# A nanobody against the HK97-gp10 tail component of Actinomadura madurae

A phenylalanine, one residue short of the target's C terminus, was the landmark of this site, with three side chains of the starting nanobody gathered around it. The target was the bacteriophage HK97-gp10 tail component from Actinomadura madurae, and the site also took in a helix, a strand and the N terminus. All structures and effects on binding described here were computed, and none was tested by experiment.

Target sequence: MPAGIDRPFRTVRVHVQTKHAATDRTGPEVAADALQNWYDNRVRRGARVTPVGVGERGYGVTDKATYVVIVARVEVFDVHAKFRVSNAVVDVSARTHDQPGVEERAQVDGLAKRVAARLNSFG

Starting nanobody, 126 residues: QVQLQESGGGLVAAGGSLRLSCAASGNISSNYVMGWYRQAPGKERELVASIISNGGTLYADSVKGRFTISRDNAKNTVYLAMASLKPEDTAVYYCAATDLLRILLYGPGPGNYPYWGQGTQVTVSS

Structure prediction before any mutation:
């Protein structure tokens, strides 16, 4: 587990998607559009998406899923921080089976800030 | 699995230059980090320079302006051009490789690099 991520989280993921320039848009502009489209889509589907101070623009969201496994219902929560650094759209997430609160949100946002800083350190 | 082979080390007078090479073979991640660590006798292994797959670079403060890391995409080879060499640059230099996502999550420490070369000695005489 990365530093600063503890129970109840058992898994952490990072996904980085680099956007390339298009005919009338720079890579960073394509990335900003992609992040905005993601935000708009999530809000349209009823997600509570909140700003976080990560990257050039960043958002937090918690996703809930429920599974039926044999004889039990299993709830999972994926706590996300999704943000942009230049032409990269980055999603840092951690999964828990317990209802996440402010401390769980803060852990993921803290990791996202460190991820953004590490990514930015490559000039 | 990734295999790394260093070359280019040797003895050089202070103020001189050397160029190290690291050839990589095997299944290299599309989101790789490759870099150079060095270890002087009695000291811990320390980062010298690293380069990520999109060309971004990171240097230790002690080598900024003197060392340049670069990459030949066609040859899967990373280079370390060392100029203005000082006796304190004397060390075994190791090439290392990892996945960028591992570095983003866990930081740039040597424990986060699963692949290492055997090392090449650089000795800078006064």
């Amino acid at each position: 587990m990365p530093a600063g991520i503890d129970r109840p989280f058992r898994t952490v993921r990072v996904h980085v998607q680099t956007k390339h320039a298009a005919t009338d848009r720079t890579g960073p502009e394509v990335a900003a559009d992609a992040l905005q489209n993601w935000y708009d889509n999530r809000v349209r589907r009823g997600a509570r998406v909140t700003p976080v101070g990560v990257g050039e623009r960043g958002y937090g969201v918690t996703d809930k899923a429920t599974y039926v496994v044999i004889v039990a219902r299993v709830e999972v929560f994926d706590v996300h921080a999704k943000f942009r650094v230049s032409n990269a759209v980055v999603d840092v997430s951690a999964r828990t089976h317990d209802q996440p609160g402010v401390e769980e949100r803060a852990q993921v946002d803290g990791l996202a800030k460190r991820v953004a800083a590490r990514l930015n350190s490559f000039g | 699995q990734v295999q790394l082979q260093e070359s280019g080390g040797g003895l050089v007078a202070a103020g001189g230059s050397l160029r190290l090479s690291c050839a990589a073979s095997g299944n290299i991640s599309s989101n790789y980090v490759m870099g150079w660590y060095r270890q002087a006798p009695g000291k811990e292994r320390e980062l010298v320079a690293s380069i990520i797959s999109n060309g971004g670079t990171l240097y230790a403060d002690s080598v900024k302006g003197r060392f340049t890391i670069s990459r030949d995409n066609a040859k899967n080879t990373v280079y370390l051009a060392m100029a203005s060499l000082k006796p304190e640059d004397t060390a075994v230099y190791y090439c290392a490789a990892t996945d960028l996502l591992r570095i983003l999550l866990y930081g740039p420490g040597p424990g986060n690099y699963p692949y290492w070369g055997q090392g090449t000695q650089v000795t800078v005489s006064s």

Numbering runs sequentially along each chain, without an antibody scheme. Each step mutated the parent sequence, meaning the best design up to that point.

## The rim of the interface

The predicted binding verdict on N54S in the binder was an improvement. Neither Asn54 nor the serine replacing it in CDR2 kept a steady contact with the target, so the contacts did not explain the gain. Ser54 entered the parent sequence.

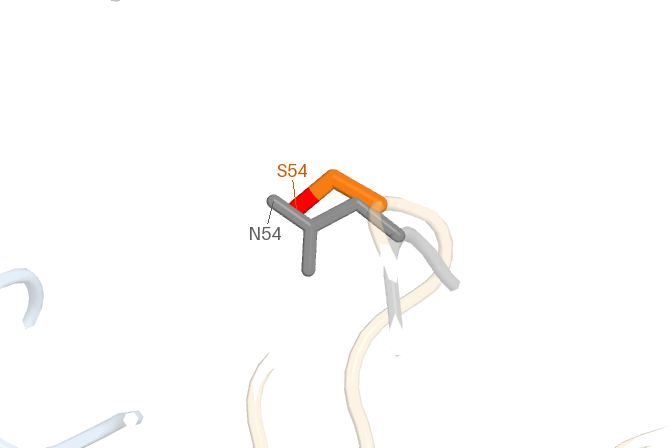
N54S, with the old side chain in gray and the new in orange; target residues, blue in other close-ups, are too distant to be drawn. Here and below, any dashes link polar atoms that lie close in one sampled model; some don't hold up in repeat predictions, and the text doesn't count them.

N31S and P110A were assessed together and gave a predicted loss. Asn31 in CDR1 had grazed target Val16, whereas serine made no lasting contact, and CDR3 position 110 had none before or after. Either the lost touch or a loosened loop could have been responsible, and both mutations were dropped.

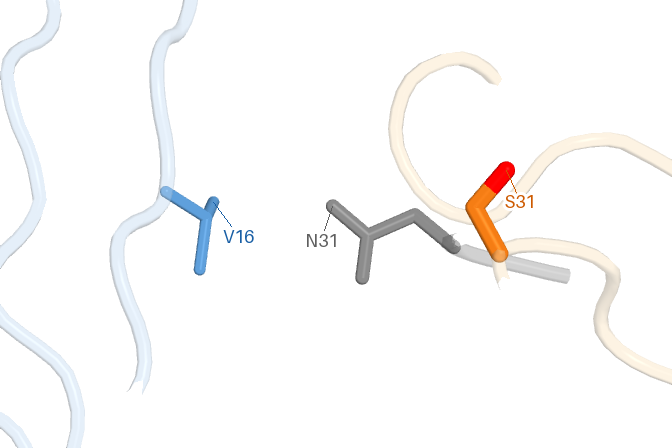
N31S beside target Val16.

## CDR3 along the target's N terminus and strand

Upon G56K and Y106P, the complex was predicted to form far less readily. In the parent sequence, Gly56 of CDR2 brushed target Phe122 and Gly123, while Tyr106 of CDR3 lay against target Met1 and Pro2. The variant could not be placed reliably and was discarded. Proline removes the aromatic ring and restricts the backbone, but the lysine may also have contributed.

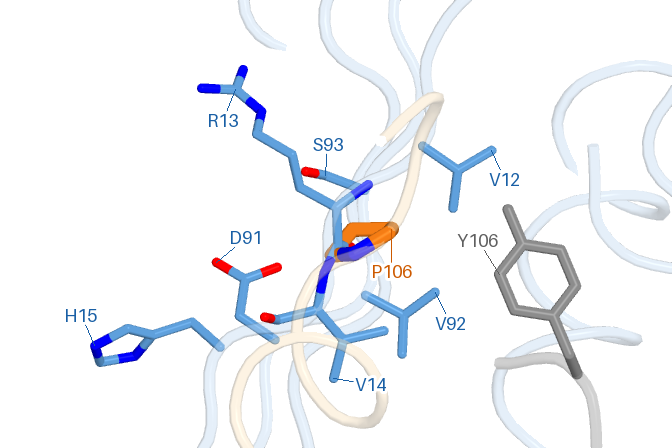
Y106P laid onto the parent's pose, near target Val12 to His15 and Asp91 to Ser93.

L105I with G107D greatly weakened predicted binding and was not kept. Binder Leu105 had nestled against target Pro2, Val14 and Leu111, its backbone hydrogen-bonded to target Arg118. Isoleucine retained all but Leu111, while the binder's Asp107 lost the light touch that glycine had made on Arg118.

Elsewhere, binder Val33 left target Phe122, binder Ser54 met target Thr18, and binder Tyr106 gave up target Met1 while gaining a backbone hydrogen bond to Arg118. Such scattered changes suggested a shifted fit, attributable to either mutation.

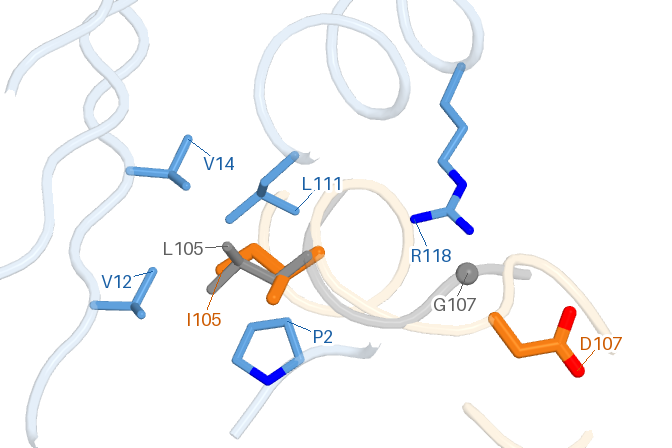
L105I and G107D with target Pro2, Val12, Val14, Leu111 and Arg118.

With I52T, S54G and L101A, the modelled association seemed to improve. Binder Thr52 rested on target Phe122 as isoleucine had, and position 54 still had no steady partner. In CDR3, Ala101 only skimmed target Val14, where leucine had packed, and binder Asn31 gained a hydrogen bond to the backbone of target Val16. A smaller side chain may have let CDR1 settle against the strand, although no mutation was isolated. All three were carried forward.

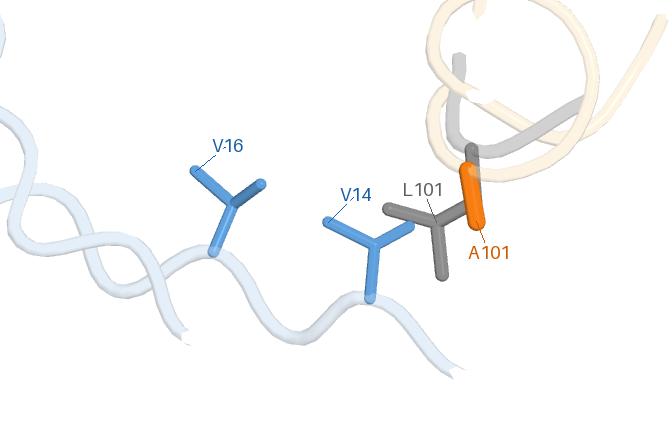
L101A beside target Val14 and Val16.

## CDR2 and CDR3 around the target's two ends

In our computational screen, T57S, L58S and Y106K together were predicted to weaken binding. In CDR2, Ser57 preserved the backbone-to-backbone hydrogen bond with target Gly123, and Ser58 still met target Phe122, though serine offers less nonpolar surface than leucine. Binder Lys106 lost the tyrosine's packing against target Met1 and Pro2 and merely grazed Arg118, a plausible source of the decline. The parent sequence stood.

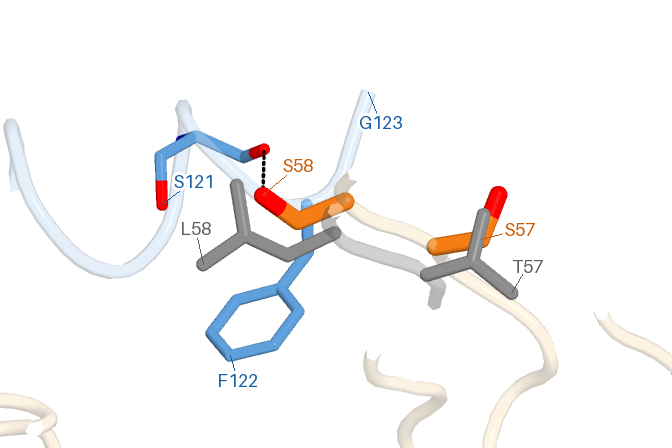
T57S and L58S with target Ser121, Phe122 and Gly123.

For G56D, T57P and Y106N, the computed verdict was much worse binding, and the set was rejected. The binder's original residues had supplied, respectively, a light touch on the target's C terminus, the hydrogen bond to Gly123 and the packing on Met1 and Pro2. No dependable pose emerged. Proline lacks an amide hydrogen and might have disrupted the backbone pairing, while asparagine could hardly replace an aromatic face.

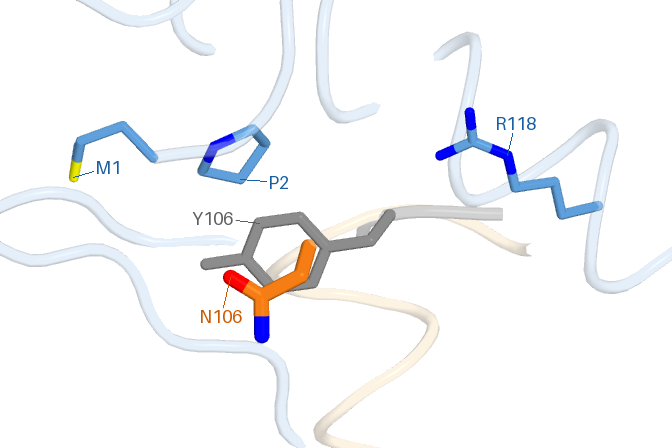
Y106N laid onto the parent's pose, with target Met1, Pro2 and Arg118.

Evaluating T57V, L100P and L105I returned a large predicted loss, leaving the parent sequence unchanged. Binder Thr57 had bonded to target Gly123, Leu100 had covered target Val16, and Leu105 had reached target Pro2, Val14 and Leu111. The new contacts were too uncertain to read. L105I had now appeared in two poor variants, but never alone, and proline could equally have distorted CDR3.

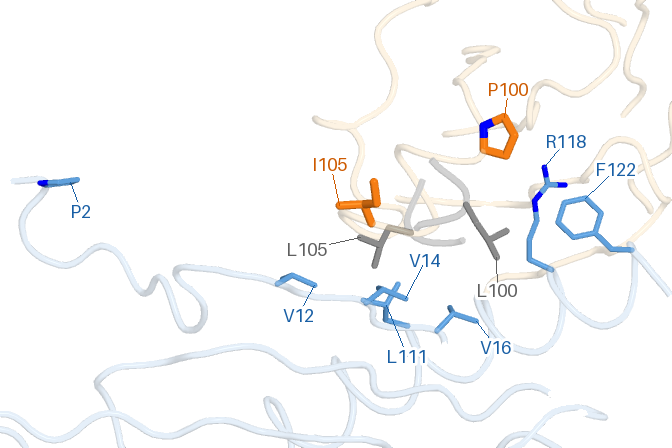
L105I and L100P with target Pro2, Val12, Val14, Val16, Leu111, Arg118 and Phe122.

Upon T52I and I103R, the complex was expected to form more readily, and both joined the parent sequence. The binder's restored Ile52 leaned on target Phe122, as threonine had. In CDR3, Ile103 had scarcely reached target Arg118, whereas Arg103 packed against Phe122, and binder Val33 lost its contact with that ring. Arginine's long chain and flat guanidinium group suit an aromatic neighbor, but the more hydrophobic isoleucine may also have helped.

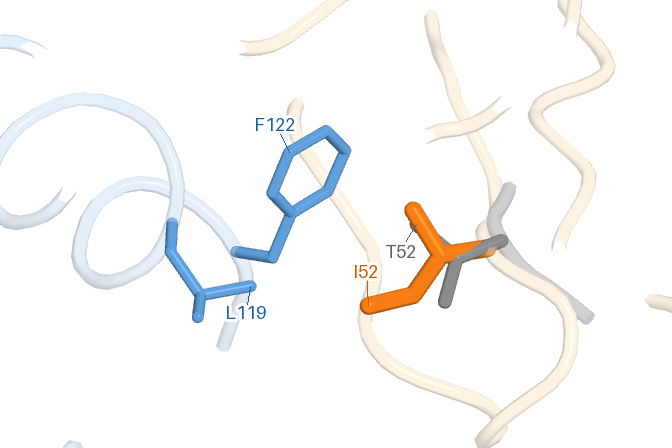
T52I beside target Leu119 and Phe122.

## CDR3 beside the target helix

G107S sharply weakened predicted binding and was set aside. Binder Gly107 had only brushed target Arg118, yet the serine variant found no convincing placement. That so small an addition cost so much suggested tight space or a backbone conformation peculiar to glycine.

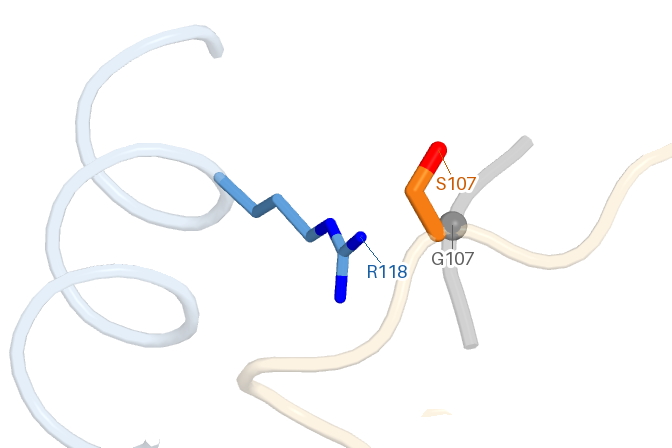
G107S laid onto the parent's pose, beside target Arg118.

With G107F, the modelled association seemed to deteriorate severely. Glycine's glancing contact with target Arg118 again gave way to an uncertain pose. A large hydrophobic side chain had failed as a small polar one did, pointing to a need for glycine itself, which stayed.

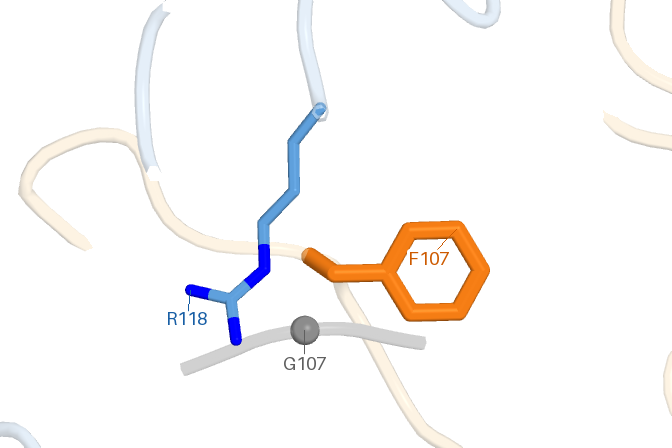
G107F superimposed on the parent's pose, beside target Arg118.

Y106D with G107Y was predicted to weaken binding greatly and was discarded. The pair removed both the ring lying on target Met1 and Pro2 and the glycine next to target Arg118, and no trustworthy complex resulted. Given the single mutations at binder position 107, losing glycine may have been enough.

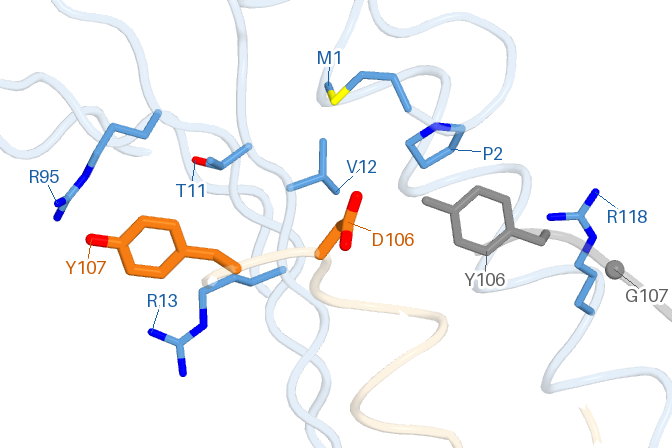
Y106D and G107Y laid onto the parent's pose, with target residues including Met1, Pro2, Arg95 and Arg118.

The predicted verdict on Y106V was far worse binding, so tyrosine remained. Without a reliable pose, valine's contacts were unknown, but this step did isolate binder position 106. Hydrophobic character alone appeared insufficient: covering target Met1 and Pro2 may require the ring's reach, or a β-branched residue may strain the loop.

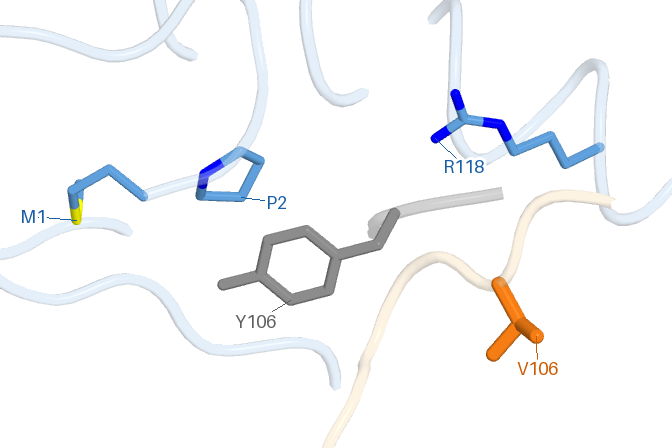
Y106V superimposed on the parent's pose, with target Met1, Pro2 and Arg118.

N31P and L104E, assessed together, produced a large predicted loss and were dropped. Binder Asn31 had hydrogen-bonded to the backbone of target Val16. Binder Leu104 had sat against Val115, Arg118 and Leu119 of the target helix, its backbone bonded to Arg118. The variant had no credible placement. Burying a carboxylate there would probably be costly, though proline also removed the asparagine's hydrogen-bonding groups.

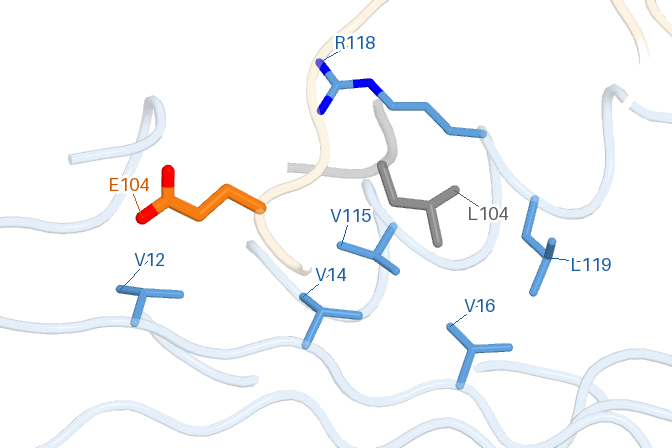
L104E laid onto the parent's pose, with target Val12, Val14, Val16, Val115, Arg118 and Leu119.

## CDR2 at the target's terminal glycine

Upon T57S, the complex was predicted to form about as readily as before. The hydrogen bond to target Gly123 persisted, as suited an interaction between backbones. Binder Val33 regained target Phe122 while binder Asn31 lost its bond to target Val16, changes that may have offset each other. The parent sequence kept Thr57.

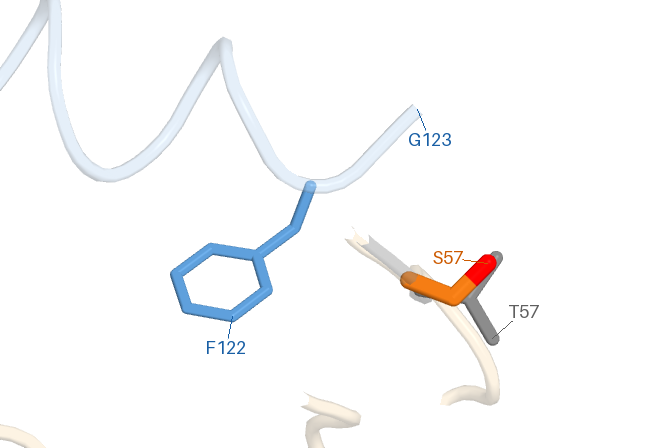
T57S beside target Phe122 and Gly123.

## The whole interface

The best design carried N54G, L101A and I103R relative to the start. Its predicted binding was far better, and its interface was modelled with confidence.

Final nanobody: QVQLQESGGGLVAAGGSLRLSCAASGNISSNYVMGWYRQAPGKERELVASIISGGGTLYADSVKGRFTISRDNAKNTVYLAMASLKPEDTAVYYCAATDLARRLLYGPGPGNYPYWGQGTQVTVSS

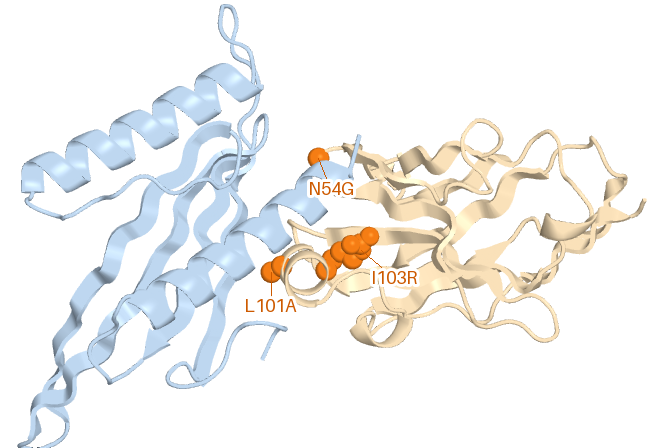
The final complex, with the target in pale blue, the binder in pale orange and side chains that differ from the start as orange spheres.

The predictions favored a hydrophobic CDR3 surface: Leu100 on target Val16, Leu104 on the target helix, Leu105 among target Pro2, Val12, Val14 and Leu111, and Tyr106 over target Met1 and Pro2. The binder's Ile52, Leu58 and Arg103 supplied aliphatic or long side chains around target Phe122. Hydrogen bonds tied the binder backbone at 104 and 105 to target Arg118 and at 57 to target Gly123, and linked binder Asn31 to target Val16.

Small residues suited binder position 54 and were accommodated at 101, while 57 accepted threonine or serine. The clearest changes to avoid, on the evidence of single mutations, were adding a side chain to Gly107 and trading Tyr106 for valine. New prolines in the contact loops, glutamate at 104 and isoleucine at 105 were also disfavored in the predictions, though only in combination with other mutations.